# Mutating a nanobody against a cyanobacterial nucleotidyltransferase

The target is a putative nucleotidyltransferase from Cyanophyceae, possibly one domain of the full protein. The site is a mostly helical surface that mixes aromatic, aliphatic and charged side chains. All structures and binding outcomes here are computed predictions, with no assay behind them.

Target sequence: MIQSISSAQLASYRAHGQKREQERREYQLLRQQKGWFVARQSAQILKQEFRAKRVKLFGSMLYLKRIHRESDLDIAVEGLIDCQYFQAVTRLLDLSDLSVDLVQVEHINTKLLTIINQEGVDL

Starting nanobody (VHH): QVKLQQSGGGLVQPGGSLRLSCAASESIFDFYFMGWYRQAPGNQRELVATIDPFGNPNYADSVKGRFTISRDNAKNTVYLQMNNLEPGDTAVYYCNLTVFITPNTPIQYWGQGTQVTVSS

Computed backbone of the complex, before any changes:
């Protein structure tokens, strides 16, 4: 008959849950910090090798609680010419295993551009 | 070797305030993250707050609205302002500095720990 949980069993369940929650938050933090590091490297490449004028990080990497294992690195670029887009994406994907969403600000709708300008962080 | 020197802390009554400081001995990195963790006896260490190189903070839900993290890059120092303290905030607080050498190679430095005790 299993009808009650002892005080010791309850304490063990709570300790286990706290450990899993801490591990999840440590994962989110390290992934976000990795994202920032790679974003900075990406901006250096875009400016130096592709002569971009301005690069911003936006999207879920800015918000710790939104980070999950499938979160993309969302990068907005100004001044990347169209014929170099595919080459630029390929170069950025070589930096890490993060998925990269590279957005040319010249080709997006006004709503997304406004979000990037208001919330994005210059790199 | 970077060393993190913590100061502040102590004993305070519920509702009181404390300010923690953590200074890096030198800044050999131009892009790094700082934060605060805490550990009470019998509990797992938990994240309290972090701040990125651009000054953007993140907070654990349990401290949001009561704690404020900030950094002074010229002094290589991070601060934690703790207001409206509760007995549940009693813990040893640890400062952290994290830097990446490669995307998969984080290096972390930890402060010595500062006791914060909230009791009536």
């Amino acid at each position: 008959m299993i009808q009650s949980i002892s005080s010791a069993q309850l304490a063990s369940y709570r300790a286990h849950g706290q450990k899993r929650e801490q591990e999840r938050r440590e994962y989110q933090l390290l992934r976000q910090q990795k994202g920032w590091f790679v974003a900075r490297q990406s901006a250096q490449i875009l400016k130096q090798e592709f002569r971009a004028k301005r690069v911003k990080l936006f999207g879920s990497m800015l918000y710790l609680k939104r980070i999950h294992r499938e979160s993309d690195l969302d990068i907005a670029v100004e001044g990347l010419i169209d014929c170099q887009y595919f080459q630029a994406v390929t170069r950025l994907l070589d930096l890490s295993d993060l998925s990269v969403d590279l957005v040319q600000v010249e080709h997006i709708n006004t709503k997304l551009l406004t979000i990037i300008n208001q919330e994005g962080v210059d790199l | 070797q970077v060393k993190l020197q913590q100061s502040g802390g102590g004993l305070v009554q519920p509702g009181g305030s404390l300010r923690l400081s953590c200074a890096a001995s030198e800044s050999i990195f131009d892009f790094y993250f700082m934060g605060w963790y805490r550990q009470a006896p019998g509990n797992q260490r938990e994240l309290v707050a972090t701040i990125d190189p651009f000054g953007n903070p993140n907070y654990a839900d349990s401290v949001k609205g009561r704690f404020t993290i900030s950094r002074d890059n010229a002094k290589n120092t991070v601060y934690l302002q703790m207001n409206n303290l509760e007995p549940g905030d009693t813990a040893v607080y640890y400062c952290n500095l994290t830097v990446f050498i490669t995307p998969n190679t984080p290096i972390q430095y930890w402060g010595q720990g500062t006791q914060v005790t909230v009791s009536s």

Residues are numbered sequentially along each chain, without an antibody numbering scheme. Initially, the binder's Phe31, Phe33 and Phe54 surround the target's Trp36, while Phe100 and Pro103 of CDR3 rest on the target's Phe37. All mutations are in the binder, and each trial starts from the best design so far.

Trial 1. F33P, F54A and N104D together make predicted binding far weaker. Originally, both phenylalanines pack against the target's Trp36, and Asn104 hydrogen bonds to the target's Lys34. The variant has no reliable pose, so its contacts cannot be assessed, and the starting design is retained.

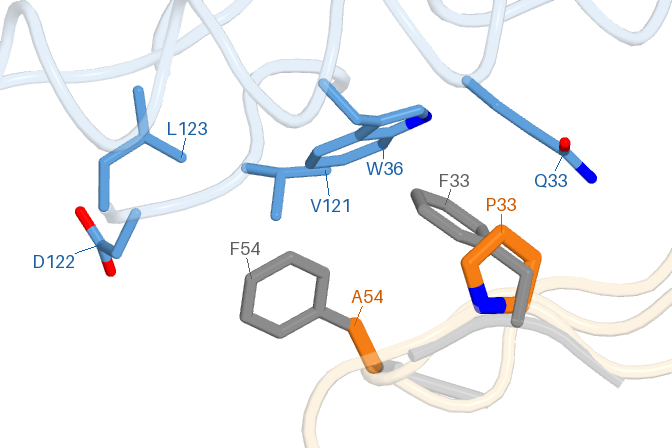
F54A and F33P, overlaid on the earlier pose near Gln33, Trp36 and Val121, with old side chains gray, new ones orange and target residues blue. The close-ups each come from a single predicted structure, whose polar contacts are dashed; the text counts only contacts that most of the models share.

Trial 2. N56M, in CDR2, is predicted to bind more tightly and is kept. Asn56 only grazes the target's Val121, and the more hydrophobic methionine makes no consistent target contact, so the contacts leave this gain unexplained.

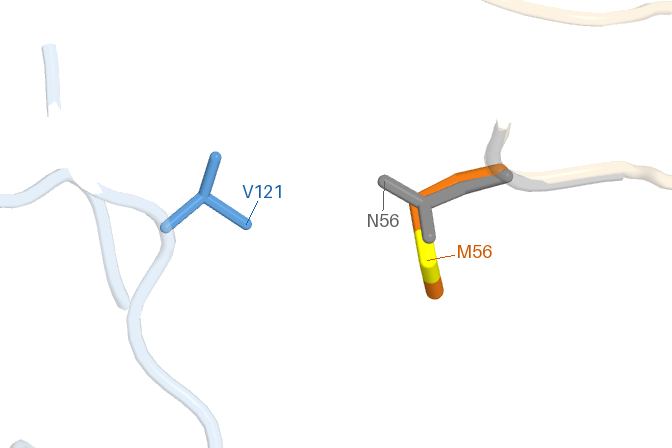
N56M beside the target's Val121.

Trial 3. With D52N, also in CDR2, predicted binding is much stronger, and the mutation is carried forward. Asp52 packs against the target's Trp36, whereas Asn52 only brushes it. Elsewhere, Phe31 reaches the target's Phe37, Met56 settles on Val121, and Asn58 hydrogen bonds to Gln32. Removing a charge beside an aromatic ring plausibly lowers the cost of excluding water.

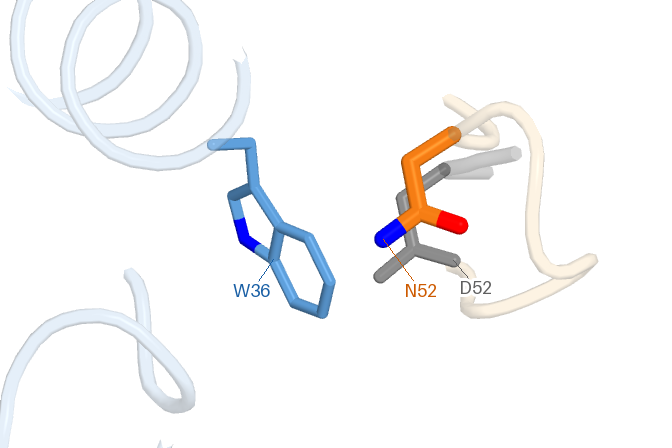
D52N beside the target's Trp36.

Trial 4. The combination F33P, M56I and I101T scores far below the best design so far. Pro33 preserves contact with the target's Gln33 and Trp36, and position 101 still only skims Phe37. Ile56, however, trades the target's Trp36 and Val121 for Leu62. The contacts that Phe31 and Asn58 gained in trial 3 also vanish, though no single mutation can be blamed.

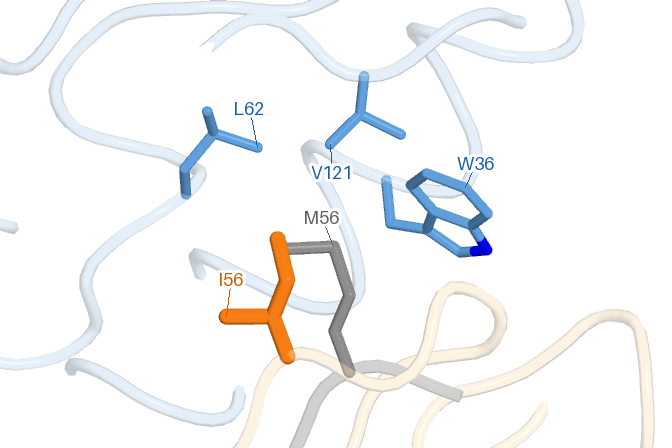
M56I among the target's Trp36, Leu62 and Val121.

Trial 5. N58D leaves predicted binding essentially unchanged and is not adopted. The aspartate still packs on the target's Leu64 but loses the hydrogen bond to Gln32, and its charge finds no salt bridge. New packing between the binder's Thr98 and the target's Gln33 may compensate.

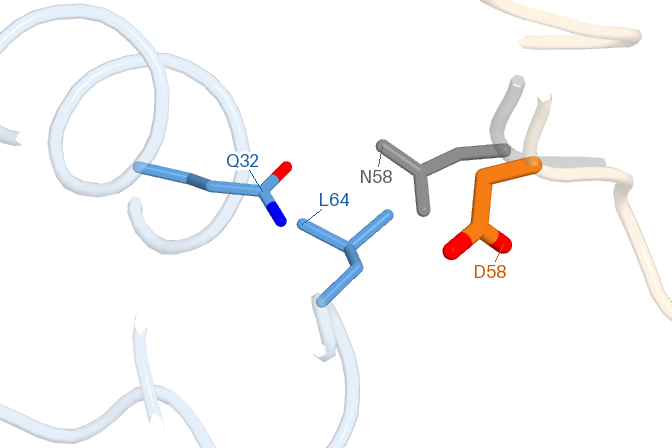
N58D near the target's Gln32 and Leu64.

Trial 6. F31P, in CDR1, is predicted to bind much more weakly. Phenylalanine spans the target's Trp36, Phe37 and Arg40, but proline reaches only Arg40. This pose apparently needs a large hydrophobic ring to cover the aromatic pair.

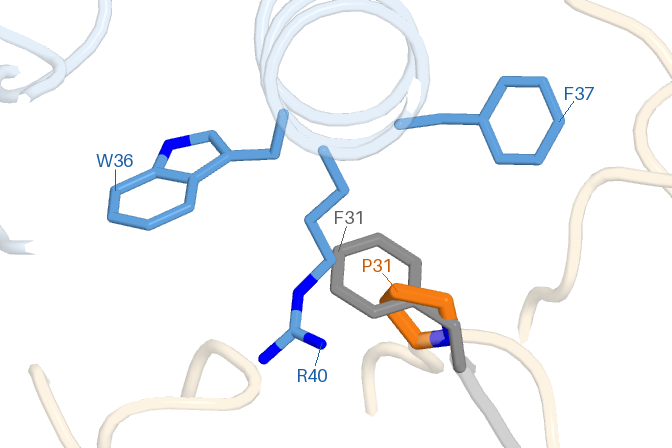
F31P facing the target's Trp36, Phe37 and Arg40.

Trial 7. F33P alone gives weaker predicted binding. Phe33 lies against the target's Gln33 and Trp36, while Pro33 has no lasting contact. The pose shifts, taking Phe31 off the target's Trp36 and Phe37, and Phe54 off Leu123. With these neighbors, proline seems unable to replace the larger ring.

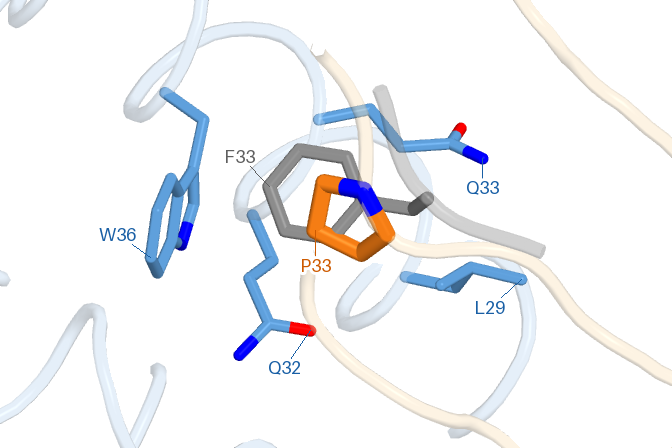
F33P near the target's Gln33 and Trp36, with the old binder overlaid on the new pose.

Trial 8. The F31H variant scores far below the best design so far. Histidine packs against the target's Arg40 and hydrogen bonds to it, but gives up Trp36 and Phe37. The pose moves, and Met56 leaves the target's Val121. As with proline, contact with the arginine seems a poor substitute for hydrophobic packing.

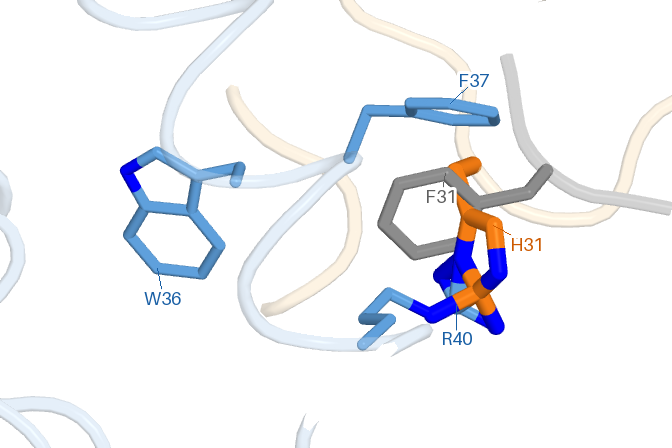
F31H facing the target's Trp36, Phe37 and Arg40.

Trial 9. Combining F33P, M56I and P106Y makes predicted binding much weaker. Tyr106 in CDR3 reaches the target's Leu30, where proline had no stable contact. However, Pro33 holds only Gln33, and Ile56 merely grazes Leu62 and Val121. Phe31 again leaves the target's aromatic pair, and these losses probably outweigh the added contact.

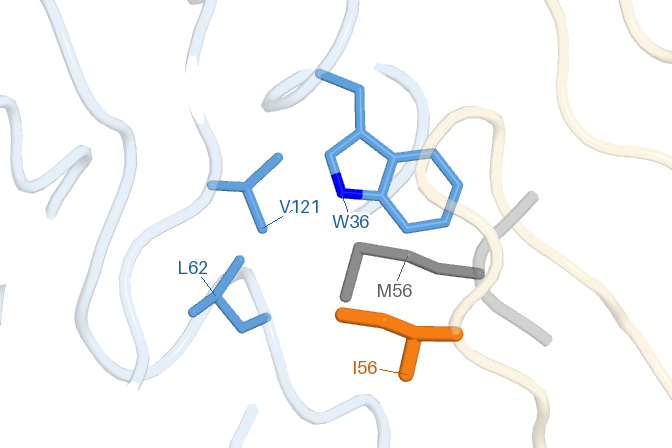
M56I near the target's Trp36, Leu62 and Val121.

Trial 10. With F33P, F54A and N58D, the nanobody is predicted to bind more tightly, and all three are kept. Pro33 now packs on the target's Gln32, Gln33 and Trp36, with a backbone hydrogen bond to Gln33. Ala54 retains only Val121, and Phe31 leaves Trp36 and Phe37. Asp58 exchanges the Gln32 hydrogen bond for salt bridges with the target's Arg25 and Lys65, while the binder's framework gains contacts with Gln22 and Glu26.

Alone, F33P weakened predicted binding and N58D was neutral, while F33P and F54A fared poorly in the different setting of trial 1. The benefit therefore appears to depend on the combination. Smaller side chains may let the binder settle where Asp58 can reach the positive charges.

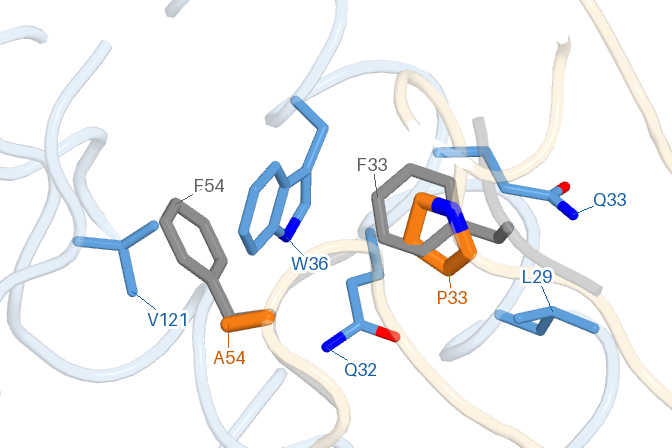
F33P and F54A near the target's Gln32, Gln33, Trp36 and Val121, with the old binder overlaid on the new pose.

Trial 11. F31D, N52D and D58E score below the best design so far. Asp31 only brushes the target's Trp36 and Arg40. Asp52 stays on Trp36 but lacks asparagine's hydrogen bond to the target's Leu62 backbone, consistent with carboxylate being unable to donate one. Glu58 keeps Leu64 but loses the salt bridges to Arg25 and Lys65, although the binder's Asp61 now pairs with Lys65.

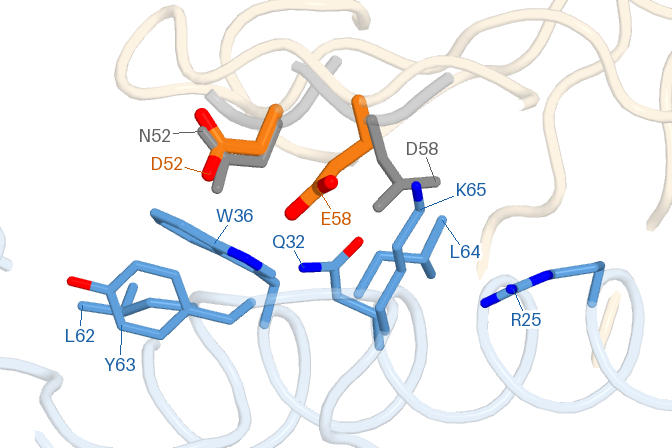
D58E and N52D near the target's Arg25, Trp36, Leu62, Leu64 and Lys65.

Trial 12. After F31D, P33Y and D58F, predicted binding is far weaker. Asp31 gains a salt bridge to the target's Arg40, and Tyr33 hydrogen bonds to the backbone of Gln33 and Phe37. Uncharged Phe58 packs on Leu64 but cannot pair with Arg25 or Lys65, and framework contacts with Arg25 and Glu26 disappear. The new polar bonds apparently fail to offset these losses.

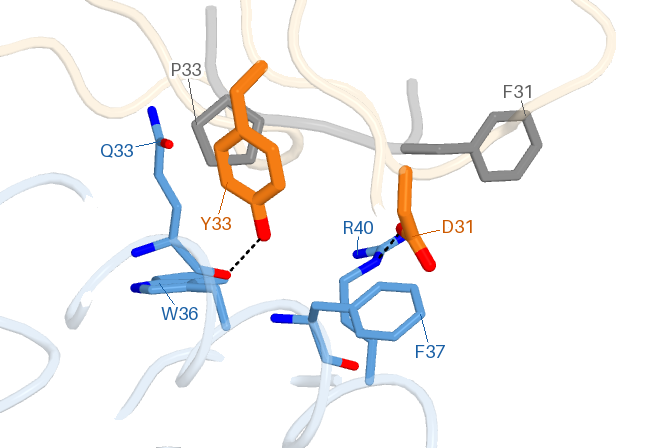
P33Y and F31D near the target's Gln33, Trp36, Phe37 and Arg40, with the old binder overlaid on the new pose.

Trial 13. Y32G scores about level with the best design so far and is not kept. Glycine gives up tyrosine's packing on the target's Phe37, and Phe31 leaves Arg40, while Thr98 packs on Gln33. The lost CDR1 contacts seem dispensable in this pose.

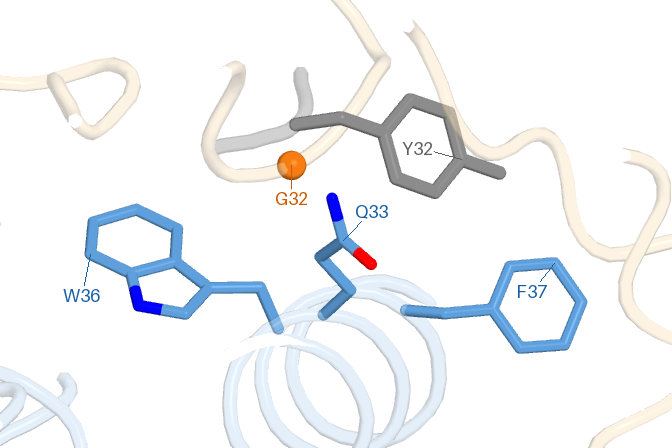
Y32G near the target's Gln33, Trp36 and Phe37.

Trial 14. A variant with F31Y, P53I and D58E is predicted to bind far more weakly. Tyr31 and Ile53 preserve packing on the target's Arg40 and Trp36, respectively. Glu58 again loses the salt bridges, and Leu47 loses its backbone hydrogen bond to the target's Arg25. Glutamate's extra methylene may misplace the charge, although D58E is never tested alone.

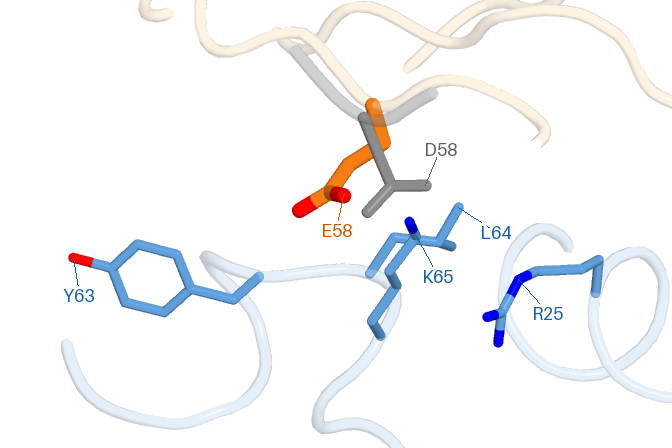
D58E near the target's Arg25, Leu64 and Lys65.

Trial 15. N52Y, M56L and Y59F make predicted binding much weaker. Beforehand, Asn52 hydrogen bonds to the target's Leu62 backbone, Met56 packs on Leu62 and Tyr63, and Tyr59 makes a backbone hydrogen bond to Lys65. A bulky Tyr52 might crowd this loop, but without a dependable pose the cause remains uncertain.

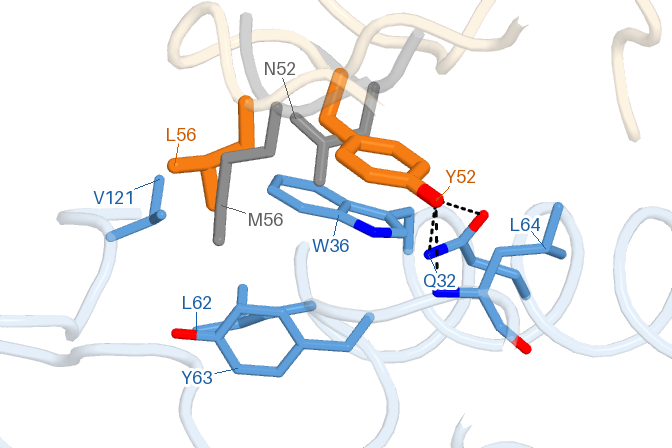
N52Y and M56L near the target's Trp36, Leu62, Tyr63 and Val121.

The best design overall comes from trial 10 and carries F33P, D52N, F54A, N56M and N58D. Its modelled interface is confident, and its predicted binding is far stronger than that of the start.

Final sequence: QVKLQQSGGGLVQPGGSLRLSCAASESIFDFYPMGWYRQAPGNQRELVATINPAGMPDYADSVKGRFTISRDNAKNTVYLQMNNLEPGDTAVYYCNLTVFITPNTPIQYWGQGTQVTVSS

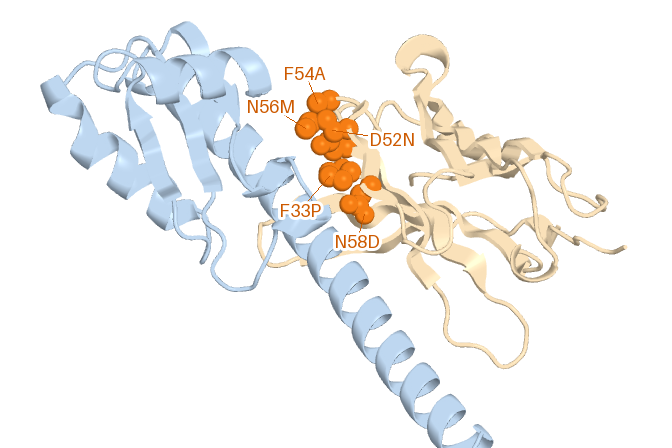
The final complex, with the target pale blue, the binder pale orange and the mutated side chains as orange spheres.

Against this target, the predictions favor uncharged packing around Trp36 and a short acidic side chain between Arg25 and Lys65. On the binder, that means a neutral hydrogen bond donor, asparagine, at 52 and aspartate at 58, accompanied by compact Pro33 and Ala54. Methionine at 56 lies against the target's Leu62 and Tyr63. The binder's Phe100 and Pro103 cover the target's Phe37, while framework residues Arg45 and Leu47 engage the helix bearing Glu26 and Leu29.

The predictions argue against aspartate at 52, against proline at 33 without its accompanying mutations, and against proline or histidine at 31 while Phe31 covers the target's aromatic pair. Glutamate or phenylalanine at 58 and branched side chains at 56 also look unfavorable, though the evidence comes only from combined mutations.